Q: A tryptophan stands out in an aromatic patch on this target, an NAD(P)H dehydrogenase from Lactobacillales.

The target sequence is: MTTTIIYAHPYSKSFNNAILKKVSEKYKSDYRVIDLYKEEFNPVYSSNELSLFKYGETEDDKVEEYQKILKESSKLVFIFPIWWNGMPAILKGFIDKVFKMNFAYVDSPRGVEGLLTNIDSVDIVTSSKSPTWYLKFFSGNAIQKVFIKSTLKQAGIKNASWKNFGSIKKSTKKQREKFLKNL

The starting minibinder is: DDDDDDADDFSPEVIAEHAAHFSPAELKKMAKVLKKYAGPYDLDGIRALEAKSGNPSLSYLLELLEADR

The predicted pose of the binder on its target:
Amino acid sequence: MTTTIIYAHPYSKSFNNAILKKVSEKYKSDYRVIDLYKEEFNPVYSSNELSLFKYGETEDDKVEEYQKILKESSKLVFIFPIWWNGMPAILKGFIDKVFKMNFAYVDSPRGVEGLLTNIDSVDIVTSSKSPTWYLKFFSGNAIQKVFIKSTLKQAGIKNASWKNFGSIKKSTKKQREKFLKNL
Amino acid sequence: DDDDDDADDFSPEVIAEHAAHFSPAELKKMAKVLKKYAGPYDLDGIRALEAKSGNPSLSYLLELLEADR
Repeated sequence: MTTTIIYAHPYSKSFNNAILKKVSEKYKSDYRVIDLYKEEFNPVYSSNELSLFKYGETEDDKVEEYQKILKESSKLVFIFPIWWNGMPAILKGFIDKVFKMNFAYVDSPRGVEGLLTNIDSVDIVTSSKSPTWYLKFFSGNAIQKVFIKSTLKQAGIKNASWKNFGSIKKSTKKQREKFLKNL
Repeated sequence: DDDDDDADDFSPEVIAEHAAHFSPAELKKMAKVLKKYAGPYDLDGIRALEAKSGNPSLSYLLELLEADR
């Protein structure tokens, strides 16, 4: 059983980095980290890369590496800040370029069939300027509805959960420590 | 007691900040969210902020929170 952490934050001194450290301690030495900013992942499709989409193939060595890592993983943990009610562009590019047809899903006459059935669960741990209630009830609940229900589930991942630390700029050290403790 | 996580920020300041820009329909929804999901929210704090600002959206939210529905 191997846990893969997909981490997307540009600052090493962010609360998201504190989340990364706490999650890493939970899995001790049985995990790996894809640090998208540190690895300088290119989130942009070229026309040639896009032509490979339906084959699940890639000319991008990082995409090839990430696909191999995901196939070896039984659990994913996504760690990122909520920007504009969703994920940062670099993480969206990870999903766009890694979750290709014939890798993450196939088309069938009955719709999309997910292929990432080796991944038993996904934890999504985020932070936001807005309170969590606002994201859930007034801002479309995009992590739950778009990422979990409409992306991960279609890729064959049936068990996902989301935990968000809201109102981060107004937060206290005690609130941040309590959140980390409960991870 | 308090075994549940303080998962969210329902402080009067955050409520007032968001409520100030909400439509009446959004304020009705906010009142429902506060009553159902916030646990014990600080109604007196919200009243104090309304009294200080005089903001009509906050006044309407208080009316909704204090009504028998």

How do they meet?

A: That tryptophan, W133, and its neighbours Y134, F137 and F138 face a helical, 69-residue binder. Residues numbered above 100 here are the target's; the rest are the binder's. All structures and binding effects are computed, not measured.

Q: F10 rests on W133, and F22 on Y134 and F138. Is F10E/F22L worth pursuing?

A: No, it is predicted to bind far worse, with no reliable pose. Removing both rings probably strips packing from the aromatic patch.

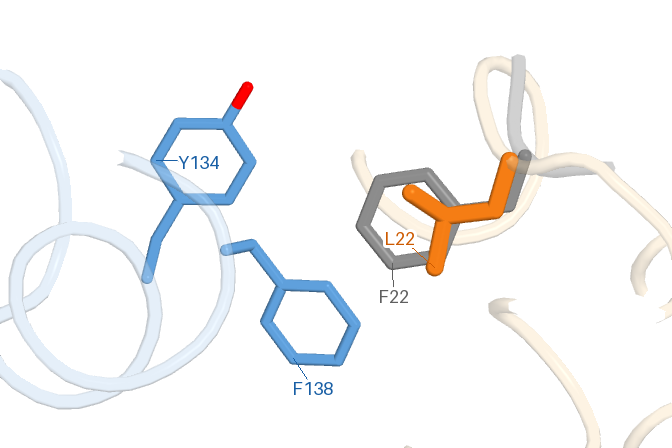
F22L is overlaid on the earlier pose, with the old side chain gray, the new one orange, and target Y134 and F138 blue. In every panel, a dashed line is a polar contact in that particular model; some don't hold up in repeat predictions, and the text doesn't count them.

Q: E17 forms a salt bridge with K170, and Y37 touches F137. Does E17K/Y37F compromise binding?

A: Yes, severely, in the prediction, and the pose is uncertain. K17 may repel K170, though Y37's lost hydroxyl could also matter.

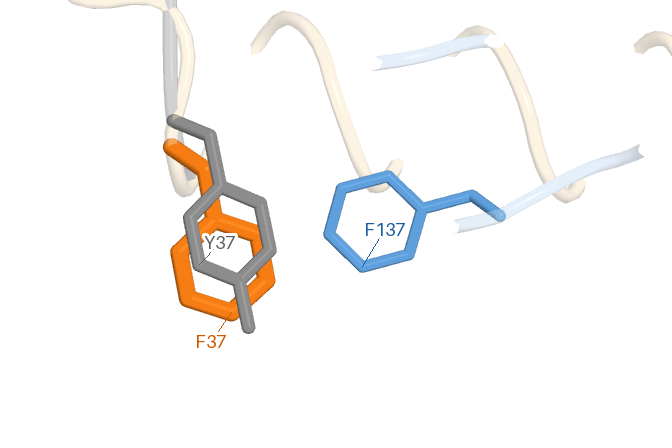
Y37F is overlaid on the earlier pose beside target F137.

Q: F10 contacts W133, and V33 contacts F137. Is F10L/V33F better, worse or the same?

A: Predicted worse, with no dependable pose. Leucine may cover the tryptophan less well, or phenylalanine may crowd position 33.

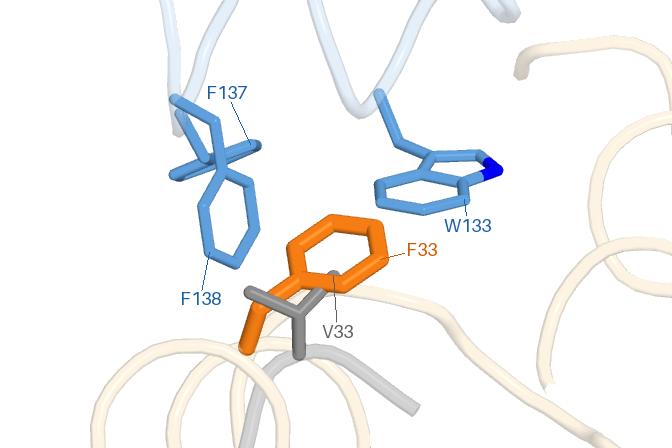
V33F appears with target W133, F137 and F138.

Q: D8 lies against T132 and W133, hydrogen-bonding to their backbone, while Y37 touches F137. How does D8W/Y37R affect the favourability of binding?

A: It goes down in the model. W8 lies instead along F165, G166, S167, S171 and Q175, while R37 makes no lasting contact. Losing Y37's packing may outweigh any gain.

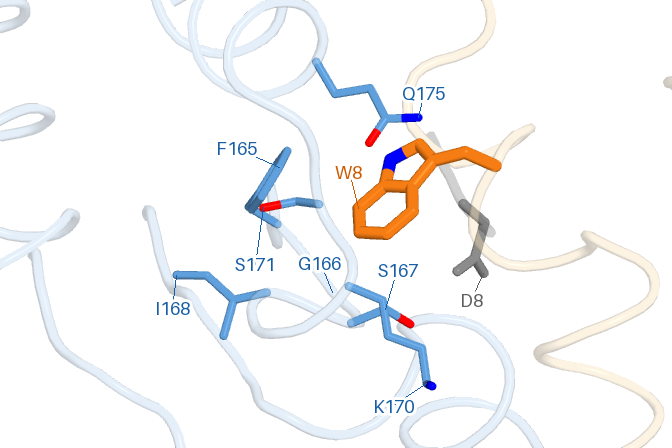
D8W appears near target F165, S171 and Q175, with the old binder overlaid on the new pose.

Q: V33 touches F137. What is the expected outcome of V33I?

A: Likely comparable, so the starting design remains the current lead. Isoleucine also reaches F138, apparently to little effect.

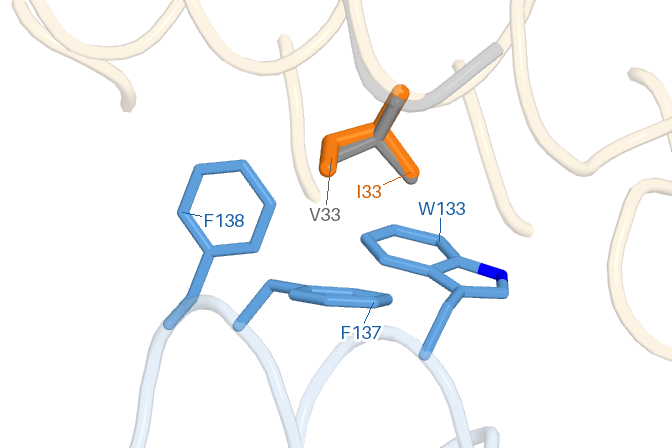
V33I appears with target W133, F137 and F138.

Q: D8 bonds to the backbone of T132 and W133, and E26 grazes F138. Is D8R/E26L worth pursuing?

A: No, predicted binding is worse. The pose is unresolved, so contacts cannot explain why.

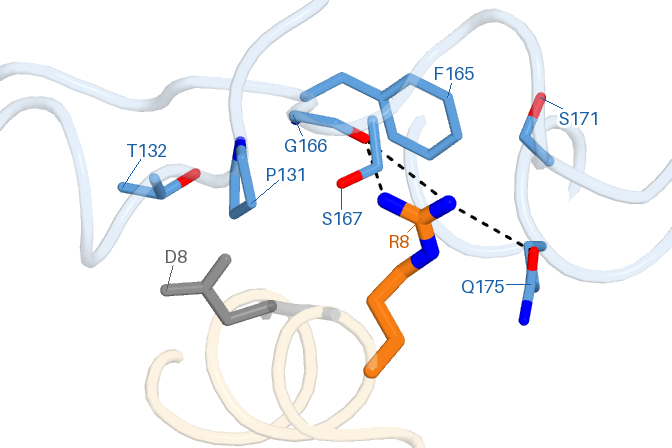
D8R appears with target T132, F165 and Q175.

Q: Does D8H alone, replacing that same backbone-bonding aspartate, compromise binding?

A: No, it strengthens predicted binding, and this mutant becomes the current lead. H8 nestles against F165, S167, S171 and Q175 and hydrogen-bonds to G166's backbone. D9 trades packing against S167 for P131 and gains hydrogen bonds to T132. Histidine's compact, polar ring seems to suit this partly polar surface while leaving T132 to D9.

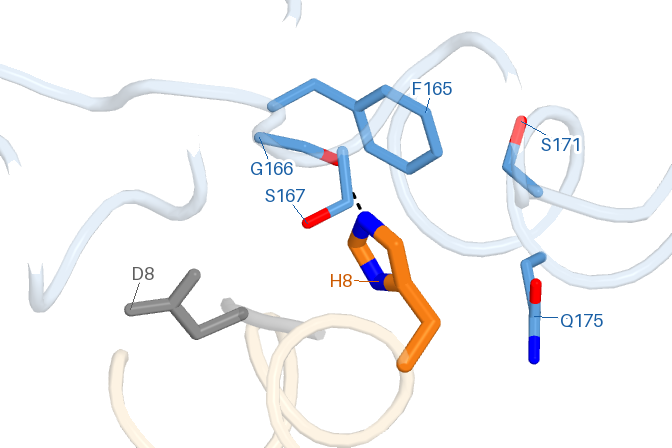
D8H appears near target F165, G166 and Q175, with the old binder overlaid on the new pose.

Q: H8 bonds to G166, and V14 touches P131 and K170. How does H8F/V14N compare with the current lead?

A: Far worse in the prediction, with no settled pose. Phenylalanine cannot make histidine's hydrogen bond and asparagine is less hydrophobic than valine; either could be responsible.

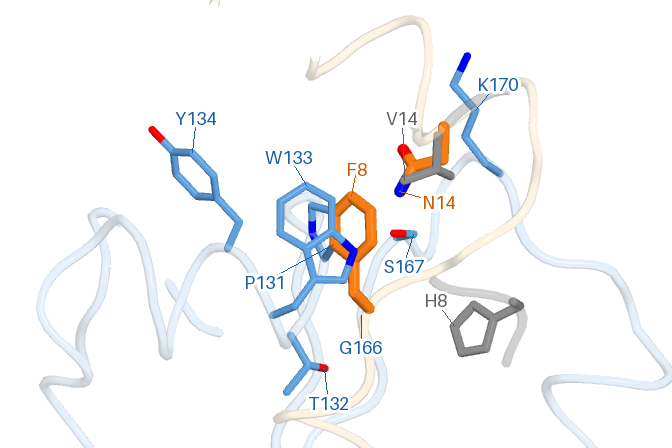
H8F/V14N is overlaid on the earlier pose near target P131, G166 and K170.

Q: D1 has no stable contact; D9 touches P131 and G166 and hydrogen-bonds to T132, W133 and S167. What does D1L/D9E do to binding favourability?

A: It is predicted to go up, and both changes carry forward. E9 keeps the T132 and W133 bonds, adds packing against T132, and bonds to G166's backbone instead of S167. L1 makes no steady contact, and E26 leaves F138. Glutamate's longer reach may help, though neither change is tested alone.

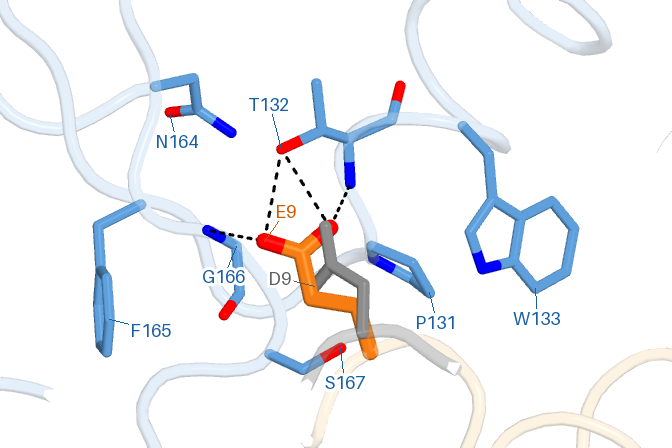
D9E appears with target T132, G166 and S167.

Q: F10 meets W133, and F22 meets Y134 and F138. What is expected of F10I/F22W?

A: Likely greatly impaired, with no reliable pose. Both remain hydrophobic, which suggests that shape matters at one or both positions.

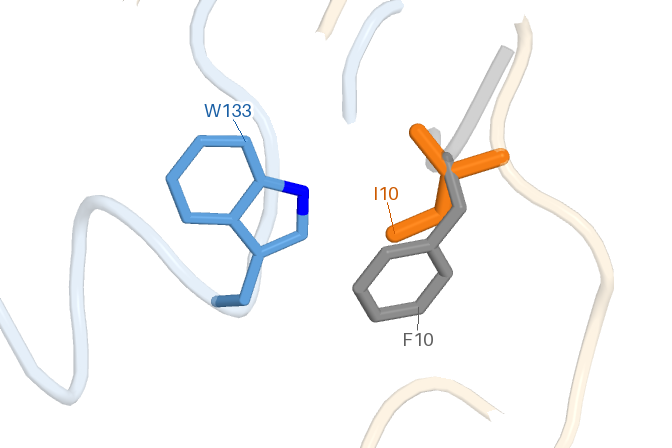
F10I is overlaid on the earlier pose beside target W133.

Q: H8 sits against F165 and bonds to G166; F22 covers Y134 and F138. Is H8Q/F22S worth pursuing?

A: No, it is modelled to bind far worse, and its placement is uncertain. Lost ring packing is a plausible cause.

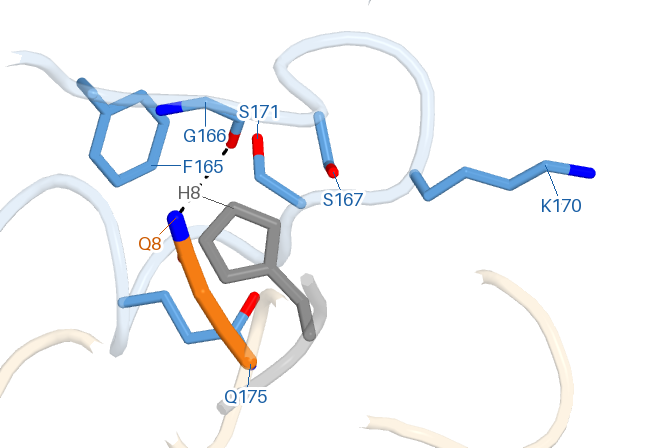
H8Q appears with target F165, G166 and Q175.

Q: D3 brushes K174, while E9 hydrogen-bonds to T132 and G166. Does D3S/E9L compromise binding?

A: Yes, predicted binding falls sharply, with no clear pose. The likelier cause is leucine, whose side chain cannot accept hydrogen bonds.

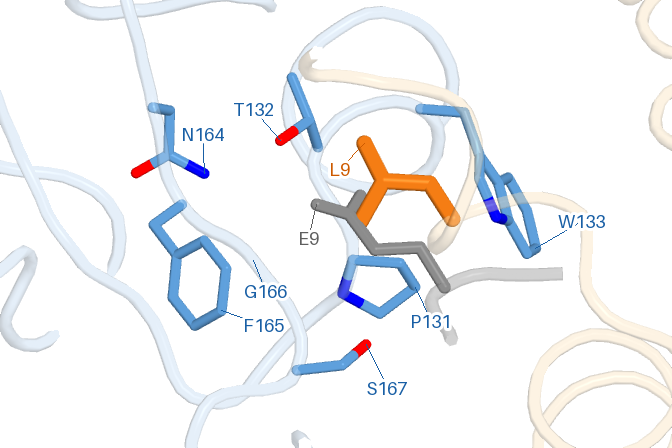
E9L appears with target P131, T132 and G166.

Q: H18 contacts P131, W133 and Y134, and M30 contacts W133. Is H18Y/M30L better, worse or the same?

A: Predicted better, making it the current lead. Y18 keeps those contacts and hydrogen-bonds to S130, L30 spans W133 and F138, and D5 regains a salt bridge with K163. Fuller coverage of the aromatic patch may explain it, with neither change isolated.

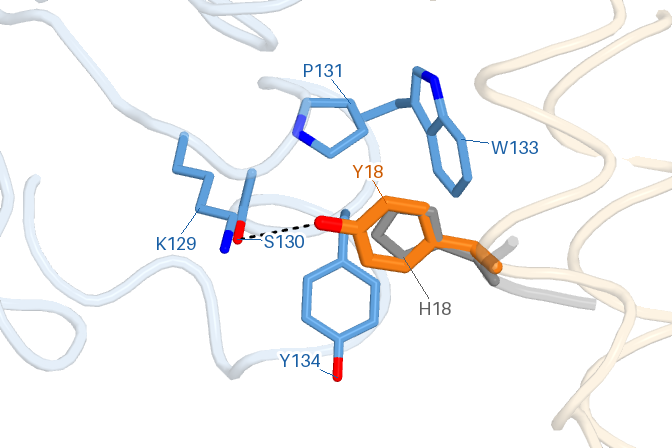
H18Y appears with target S130, P131, W133 and Y134.

Q: E9 links T132 and G166, and V33 touches F137. How does E9R/V33Q affect binding favourability?

A: It drops steeply in the model, leaving no trustworthy pose. Arginine probably cannot replace a hydrogen-bond acceptor, and glutamine may suit F137 poorly.

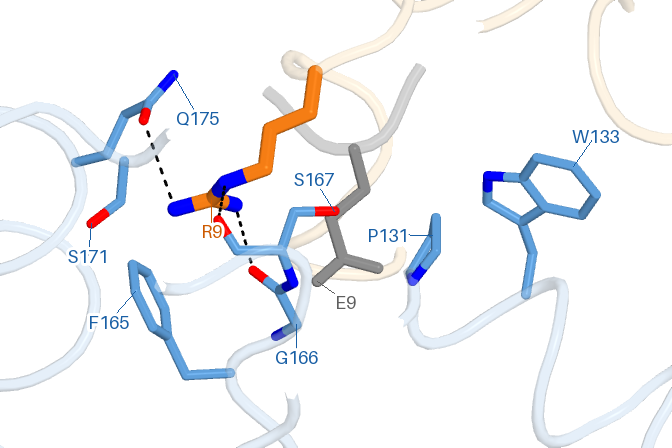
E9R appears with target P131, W133 and G166.

Q: H8 lies against F165 and bonds to G166; Y18 lies against the aromatic patch and bonds to S130. What is expected of H8E/Y18F?

A: Likely much impaired. E8 only grazes Q175, while F18 keeps its packing but loses the S130 bond. Vacating histidine's site looks the larger loss, though both could contribute.

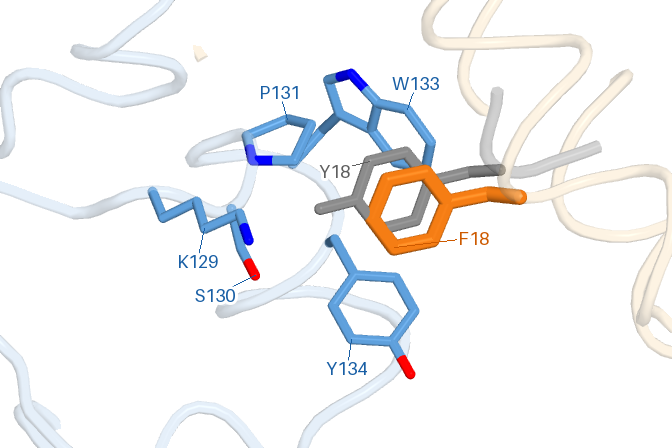
Y18F appears with target S130, P131, W133 and Y134.

Q: D3 now has no steady contact; K29 lies across F137 and F138 and bonds to F137's backbone. Is D3Q/K29F worth pursuing?

A: No, it is predicted to bind worse. Q3 stays unengaged, and F29 keeps the packing without the hydrogen bond. Lysine may fit because it offers both a greasy stem and a polar tip.

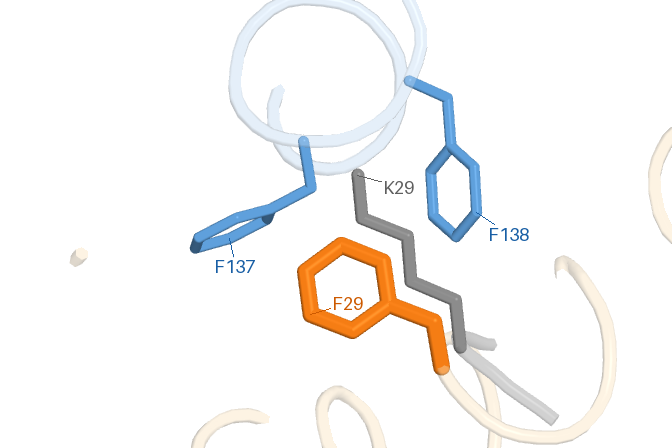
K29F appears with target F137 and F138.

Q: D6 has no lasting contact, and V14 touches P131 and K170. Does D6Q/V14I compromise binding?

A: No, it strengthens computed binding, and both changes are kept. Q6 hydrogen-bonds to N164's backbone, I14 retains K170 but not P131, and L1 now meets T132. The added bond may help, but the changes are not separated.

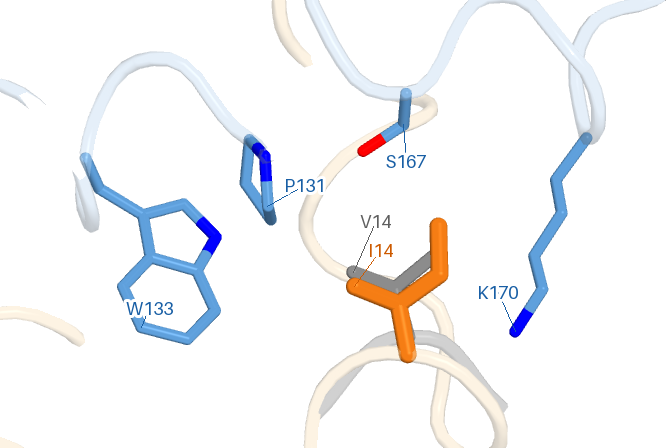
V14I appears with target P131 and K170.

Q: Which design comes out best overall?

A: The one carrying D1L/D6Q/D8H/D9E/V14I/H18Y/M30L, which has a confidently modelled interface and is predicted to bind far better than the start.

Its sequence is: LDDDDQAHEFSPEIIAEYAAHFSPAELKKLAKVLKKYAGPYDLDGIRALEAKSGNPSLSYLLELLEADR

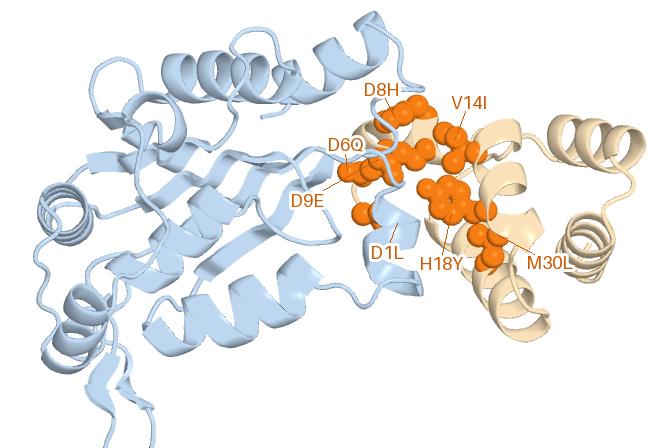
The final complex shows the target in pale blue, the binder in pale orange, and side chains that differ from the start as orange spheres.

Q: What does this target want from a binder?

A: The predictions favor well-fitted packing over its aromatic patch: rings at F10, Y18, F22 and Y37, leucine at 30, valine or isoleucine at 33, and K29 reaching F137's backbone. Y18's bond to S130 is absent from the final model, so its hydroxyl's value is uncertain.

Beside that patch, they favor side chains that hydrogen-bond to the target's backbone: Q6 to N164, H8 to G166, and E9 to T132 and G166. Acidic D4, D5 and E17 pair with K178, K163 and K170, respectively.

They disfavor mutants that replace F10, F22 or H8, remove the acid at 9 or 17, or put an aromatic ring at 29 or 33. Those warnings all come from paired changes; only D8H shows a predicted gain on its own.